# Substitutions in a minibinder against an Asgard pyridoxamine 5'-phosphate oxidase family protein

The target was a pyridoxamine 5'-phosphate oxidase family protein from the Asgard archaea, possibly a single domain of it. Its site combined a hydrophobic surface, with charged residues along its rim, and an adjoining basic patch. The binder had 85 residues and met this site mainly through two helices.

Target sequence: MSYTQAPPLADEEMGNFLKEAPTARICSINEDGTIHGVPVWFKYESGQFIIATIEKSRKVRNIAKNNNVTLIIDVGSPAIRGVIVYGKAEVDLKAWDPDAINLLAKYMSREEAEKMWQIMNETAKWVKITVKPEKMPSFDYTKDDIWKDLSNKMGW

Starting design: DEIEELEELLVLLAELQEKMEQFLISMFNRLSRDSPGSSGNPWFRSSGSNPLFDSFLSFVSLVMNFVAFIMNDVEEELEEAEKEE

Here is the predicted structure of the unmutated complex.
């Protein structure tokens, strides 16, 4: 157990954090053993992460061969908060209009989400990635006295 | 073939990017009509229910980055397919 880590996010704080955080970085394993990592939009619901992406993308091919993924989700303001998600990914090719619109509604009004989805769906084939967490270590520097002192000295 | 399919997909994604730009412009105009006289940031004032964003410019960046990274991911697939040829 790390002695120097900021305290973790409590369960309610985790849910609120994941509603606020705009992007995740999804990491997957390439065939050559290197790591592919890209930002994605996501929604957290029912203990799982929902991500929309294009069927013919590197992350989808990687997940098909090795479904271990890591998500990195963090914000820098007002203080650093973050979570690292270790989990298993599943790709779902079914029609998912309600789920797609629900994901977009995190970022905009439902009316605008419906309009955006129509554009996306007309242009390309989108698939759903569901990530089931196996562990989610987190940190919340709003609770750390040393960080508060540093932030005050640096004018953050 | 796979290369041809990926090249066609990149063309479609460029079209998506253009449509997203038009979507953002239309959204800005709709929000401006619904909140005349706001301080020039109608999204922030009319969308107080969306806590993820503090200005329309931040939202524009989020949407455009979403599309850009998807295009990059497909470009990487094309490069790999070309190496296998």
């Amino acid at each position: 157990m790390s002695y120097t880590q900021a305290p973790p996010l409590a369960d309610e704080e985790m849910g609120n954090f994941l509603k606020e955080a705009p992007t995740a970085r999804i990491c997957s394993i390439n065939e050559d053993g290197t790591i592919h990592g890209v930002p994605v939009w996501f929604k957290y619901e029912s203990g799982q992460f929902i991500i929309a992406t294009i069927e013919k993308s590197r992350k989808v091919r990687n997940i098909a061969k090795n479904n271990n993924v890591t998500l990195i989700i963090d914000v820098g303001s007002p203080a650093i908060r973050g979570v690292i998600v270790y989990g298993k990914a599943e790709v779902d090719l079914k029609a998912w209009d309600p789920d797609a619109i629900n994901l977009l509604a995190k970022y905009m009004s439902r009316e605008e989400a419906e309009k955006m989805w129509q554009i996306m769906n007309e242009t390309a084939k989108w698939v759903k990635i569901t990530v089931k967490p196996e562990k989610m270590p987190s940190f919340d520097y709003t609770k750390d006295d040393i960080w508060k002192d540093l932030s005050n000295k640096m004018g953050w | 073939d796979e290369i041809e399919e990926l090249e066609e997909l990149l063309v479609l994604l460029a079209e998506l990017q253009e449509k997203m730009e038009q979507f953002l412009i239309s959204m800005f105009n709709r929000l401006s009509r619904d909140s005349p006289g706001s301080s020039g940031n109608p999204w922030f004032r009319s969308s107080g229910s969306n806590p993820l964003f503090d200005s329309f410019l931040s939202f524009v960046s989020l949407v455009m980055n979403f599309v850009a990274f998807i295009m990059n991911d497909v470009e990487e697939e094309l490069e790999e397919a070309e190496k296998e040829e």

All structures and binding effects were computed rather than measured, with a model scoring each interface.

## L16K and E77L

The first design, L16K with E77L, was a far poorer predicted binder than the start and could not be placed reliably. Binder Leu16, in helix 1, had rested against target Ile119, Met120, Thr123 and Trp126, while Glu77, in helix 2, had paired with target Arg58 and Arg61. Burying a charge and removing salt bridges were both plausible costs.

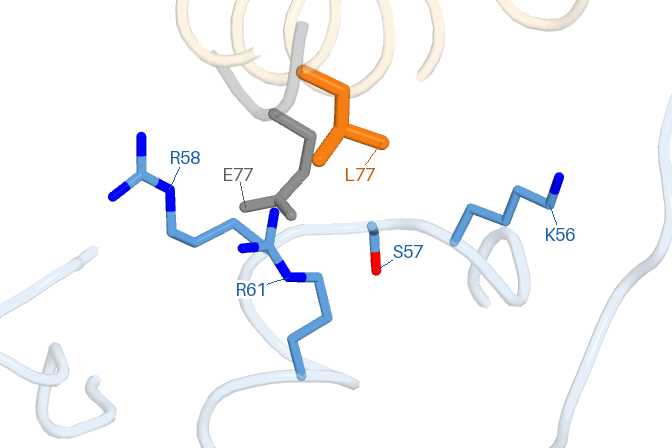
E77L near target Arg58 and Arg61, with the old side chain gray, the new one orange and target residues blue. In every panel, a dashed line is a polar contact in that particular model; the discussion ignores those that don't recur across predictions.

## L12Q and K19R

L12Q with K19R came out ahead in the prediction and became the current lead. Binder position 12 only grazed target Thr123, before and after. Arg19 kept the lysine's contact with target Ile119 and added a salt bridge to Glu122, perhaps through arginine's longer reach.

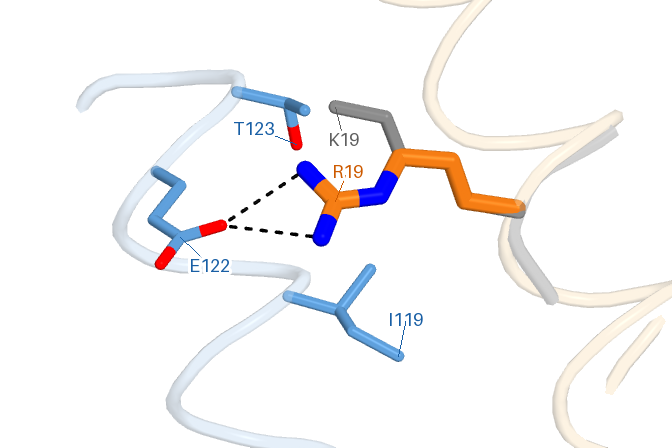
K19R beside target Ile119, Glu122 and Thr123.

## E5F and R19M

Combining E5F with R19M was predicted to be severely damaging, leaving no credible binding geometry. Neither uncharged replacement could reproduce the salt bridges from binder Glu5 to target Lys56 and from binder Arg19 to target Glu122.

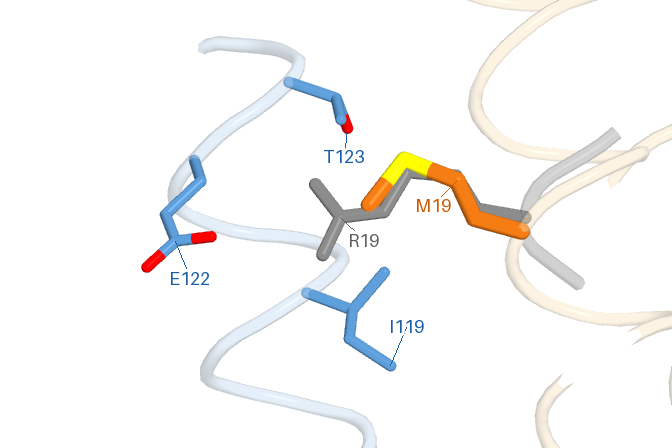
R19M with target Ile119, Glu122 and Thr123.

## L6Y and L16Q

The design carrying L6Y and L16Q was inferior by the score. Binder Tyr6 lay against target Lys56, as leucine had. Gln16 gained a hydrogen bond to target Trp126 but lost Ile119, suggesting that an amide compensated poorly for hydrophobic packing.

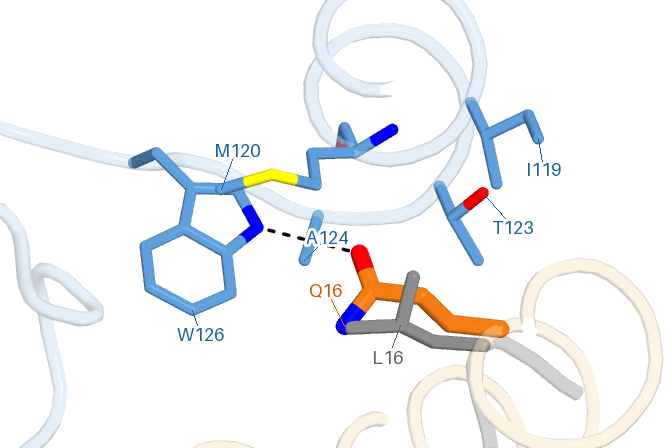
L16Q among target Ile119, Met120, Thr123 and Trp126.

## L16R and R30N

L16R with R30N was expected to hurt greatly, and no dependable complex emerged. Arginine brought a charge to the hydrophobic seat of binder Leu16, while Asn30 gave up a salt bridge to target Glu112.

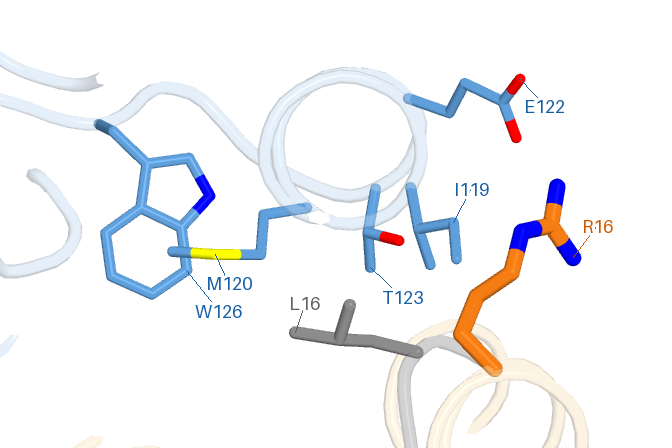
L16R among target Ile119, Met120 and Trp126.

## R30K and I70Y

R30K and I70Y together gave a poorer predicted binder. Although still positive, binder Lys30 did not hold target Glu112. Tyr70 kept target Trp126 but exchanged packing against Ile54 for a hydrogen bond to Thr53. Binder Leu9 and Leu13 also lost target Ile54, possibly displaced by the larger ring.

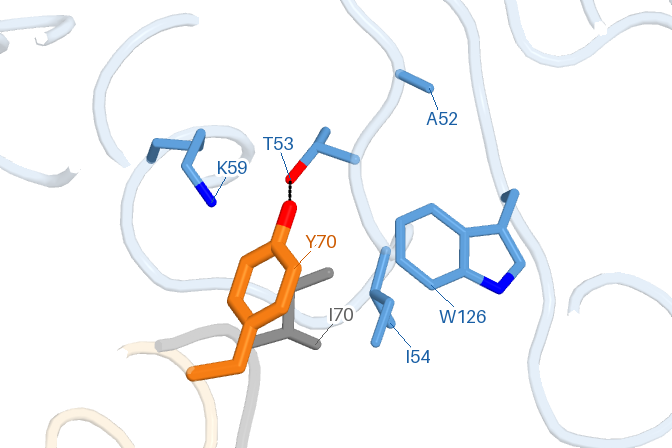
I70Y beside target Thr53, Ile54 and Trp126.

## D73E and E77D

The helix 2 substitutions D73E and E77D were predicted to be advantageous and were carried forward. Binder Glu73 retained the salt bridge to target Lys59 and the hydrogen bond to the Arg58 backbone, and now also reached His36 and the Lys59 backbone. The shorter Asp77 still paired with target Arg58 and Arg61. With charge unchanged, the gain probably reflected better placement of the carboxylates.

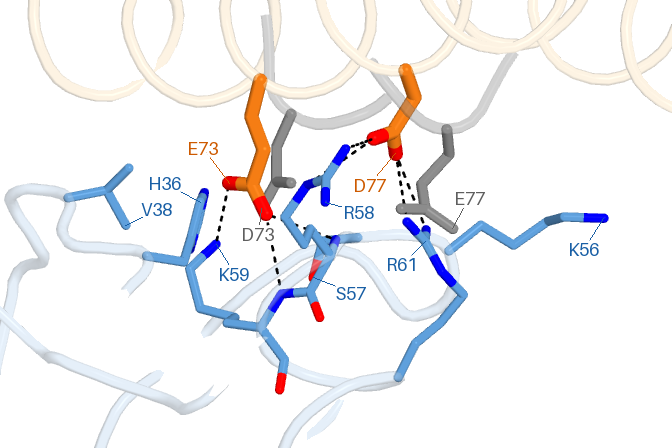
D73E and E77D with target His36, Arg58, Lys59 and Arg61.

## L9I and M20F

L9I with M20F was predicted to be tolerated, scoring about level with the current lead, and was not retained. Binder position 9 shifted from target Ile54 to Lys56. Phe20 added target Ile119 to its contacts with Met116 and Met120, but the extra packing brought no net benefit.

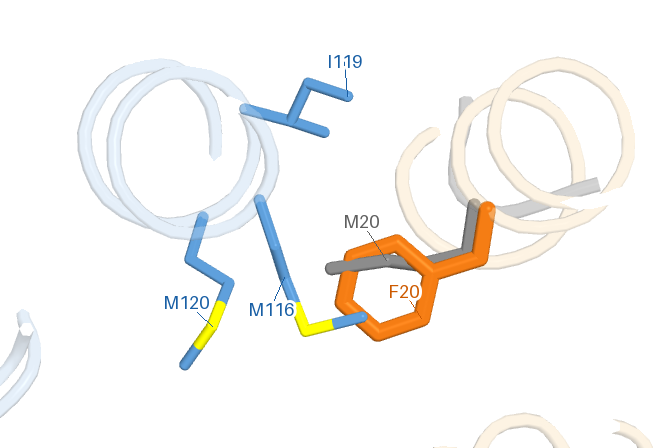
M20F against target Met116, Ile119 and Met120.

## L9M and R19N

Pairing L9M with R19N left the design behind in the prediction. Binder Met9 moved from target Ile54 to Lys56. Asn19 hydrogen-bonded to target Thr123, but this short, neutral side chain forfeited the Glu122 salt bridge, a likely cost.

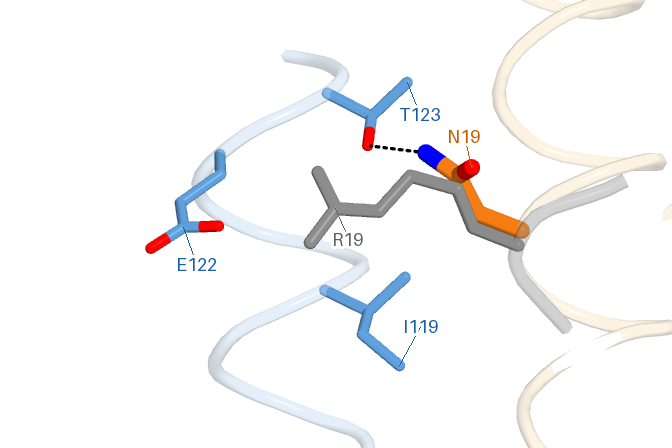
R19N near target Ile119, Glu122 and Thr123.

## F23W and N72A

F23W with N72A made little difference to predicted binding, and the current lead stood. Binder Trp23 gained target Met108 and a hydrogen bond to Glu112 while losing Lys115. Binder position 72 had no lasting contact in either form.

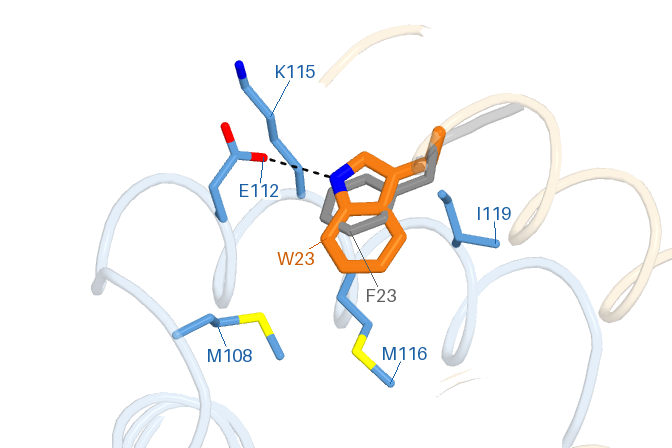
F23W with target Met108, Glu112, Lys115 and Met116.

## S61R and I70L

The design with S61R and I70L was superior by the score and became the current lead. The binder's new Arg61 did not engage the target steadily, and Leu70 touched target Ile54 and Trp126 just as isoleucine had. The contacts did not explain the gain.

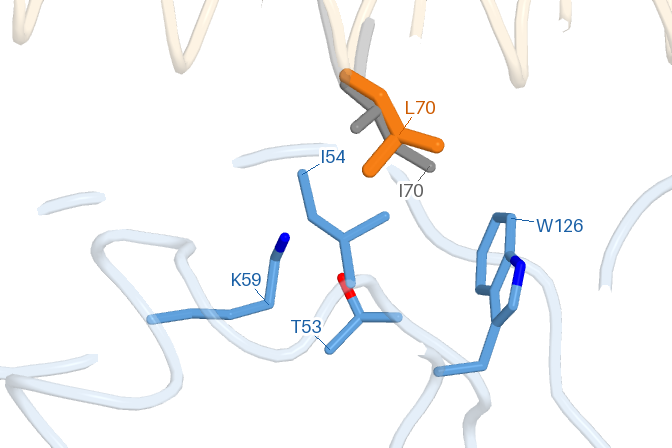
I70L beside target Ile54 and Trp126.

## L9E, M20I, F23M and D77Y

Together, L9E, M20I, F23M and D77Y were predicted to be highly damaging, and the binder's placement became uncertain. They put a charge beside target Ile54, reshaped the packing around target Met116 and removed an acid from the basic patch. Any of these could have contributed.

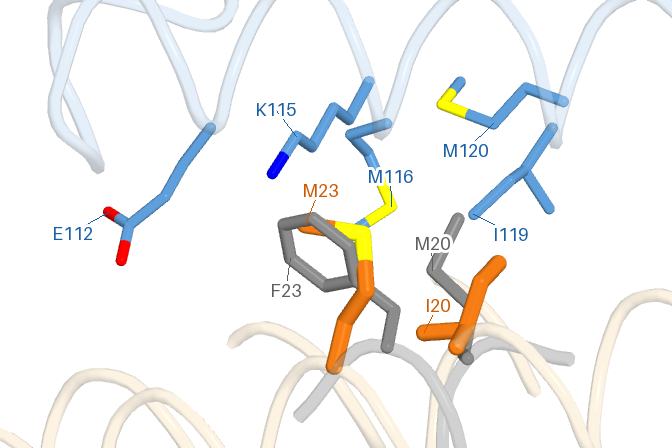
F23M and M20I near target Met116, Ile119 and Met120.

## F23E and M27R

F23E with M27R came out far behind in the prediction. Both formed salt bridges, binder Glu23 with target Lys115 and binder Arg27 with target Glu112. However, position 23 no longer covered target Met116 or Glu112, and binder Arg30 lost its own bridge to the latter. Exposed ion pairs apparently could not replace the aromatic ring.

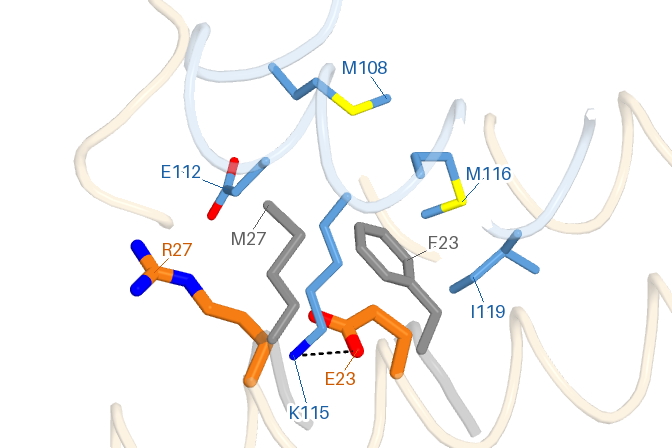
F23E and M27R with target Glu112, Lys115 and Met116.

## L9I, F23W, S55H and V74A

L9I, F23W, S55H and V74A yielded a better predicted binder, and all four were kept. Binder Ile9 spanned target Ile54 and Lys56, Trp23 preserved the phenylalanine's contacts, and neither His55 nor Ala74 touched the target consistently. Binder Glu2 gained salt bridges to target Arg58 and Arg61, while binder Met27 and Arg30 loosened from target Glu112. L9I and F23W had each appeared in a neutral pair, and no single substitution could be credited.

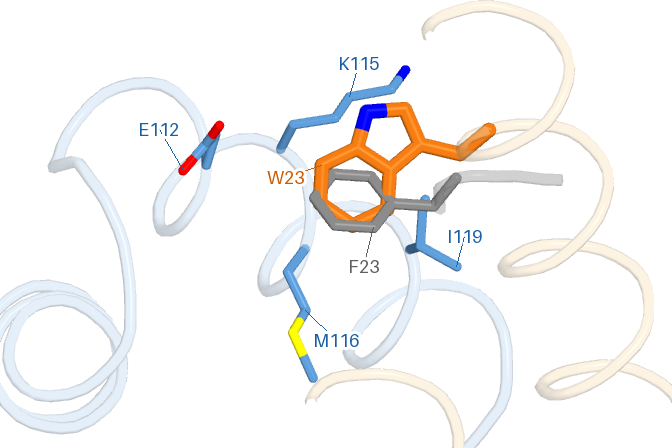
F23W against target Glu112, Lys115, Met116 and Ile119.

## N50R and F59L

N50R with F59L was roughly neutral in the prediction and was not adopted. Position 50, in the binder's loop, still had no stable partner. Binder Leu59 maintained the contacts with target Met108 and Glu112, suggesting that a ring was dispensable there.

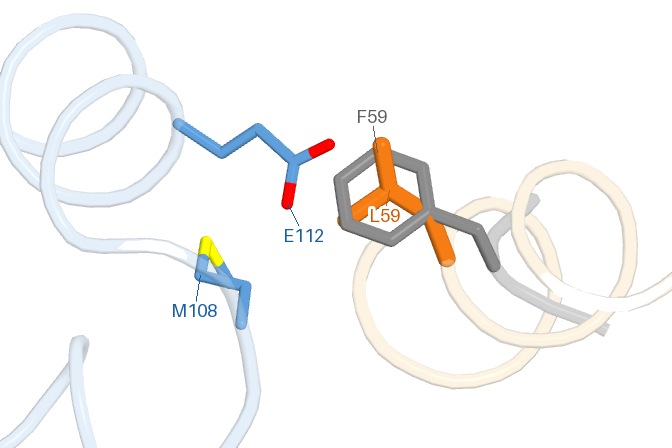
F59L beside target Met108 and Glu112.

## E2L and S46T

E2L with S46T was expected to hurt badly, with no well-defined bound arrangement. Ser46, in the binder's loop, had lacked lasting contacts, so the likelier cause was losing the salt bridges from binder Glu2 to target Arg58 and Arg61.

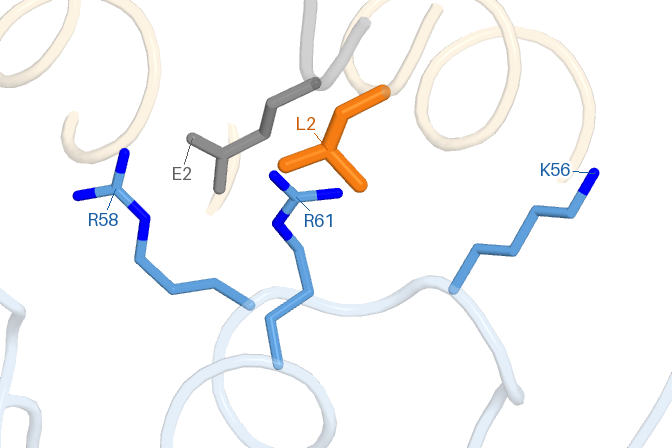
E2L laid onto the earlier design's pose, near target Lys56, Arg58 and Arg61.

## E5W, L16V, R19K and D77N

The combination of E5W, L16V, R19K and D77N was markedly inferior by the score. Binder Trp5 kept target Lys56 but lost a salt bridge to Arg61, and the smaller Val16 reached target Trp126 but no longer Ile119 or Met120. These losses may have dominated, since binder Lys19 still paired with target Glu122, and Asn77 moved its hydrogen bond from target His36 to Arg58.

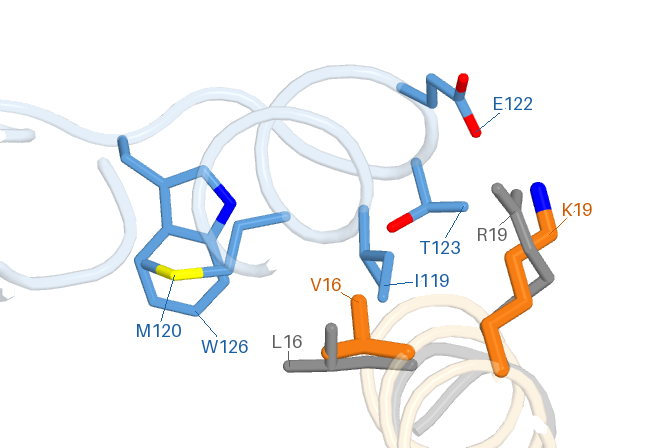
L16V and R19K with target Ile119, Met120, Glu122 and Trp126.

## E2L, Q12E, M27K and F59L

E2L, Q12E, M27K and F59L produced a much poorer predicted binder that could not be positioned with confidence. Binder Gln12 had rested on target Ala124, Met27 had only brushed target Glu112, and F59L had been tolerated earlier. Suspicion again fell on removing binder Glu2, although that substitution was never tested alone.

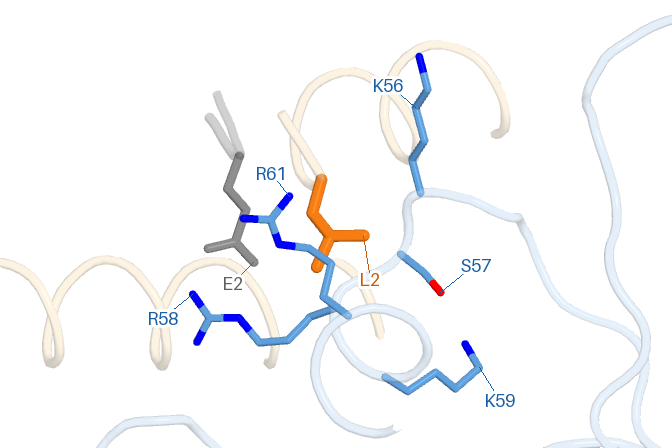
E2L superimposed on the earlier design's pose, with target Arg58, Lys59 and Arg61.

## The final design and the target's preferences

The best design carried L9I, L12Q, K19R, F23W, S55H, S61R, I70L, D73E, V74A and E77D. It was a far better predicted binder than the start, with a confidently modelled interface.

Final design: DEIEELEEILVQLAELQERMEQWLISMFNRLSRDSPGSSGNPWFRSSGSNPLFDHFLSFVRLVMNFVAFLMNEAEEDLEEAEKEE

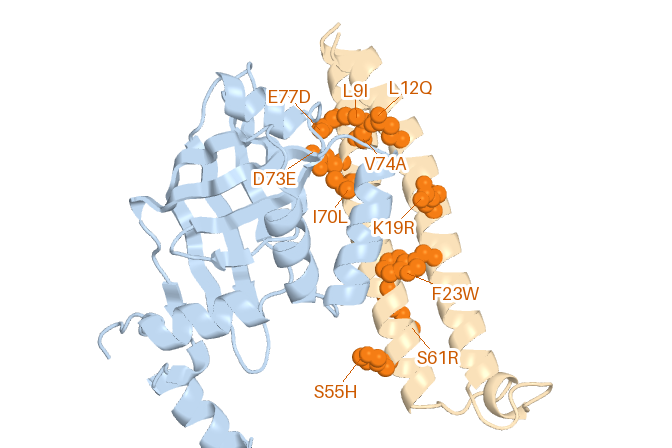
The final complex, with the target pale blue, the binder pale orange and side chains differing from the start as orange spheres.

The predictions favored a hydrophobic centre: leucine at binder position 16 against target Ile119, Met120 and Trp126, an aromatic ring at 23 over target Met116, and aliphatic side chains at 9 and 70 near target Ile54 and Trp126. Binder Leu62, Phe66 and Phe69 extended this surface towards target Trp41 and Pro39 but were never varied. Around the centre, the predictions favored complementary charges: arginine at binder position 19 for target Glu122, and acids at 2, 5, 73 and 77 facing target Arg58, Lys59 and Arg61.

They disfavored designs that removed those acids, made position 16 polar or smaller, neutralized 19, lost the ring at 23 or placed tyrosine at 70. Because substitutions always came in combination, each of these preferences remained an inference.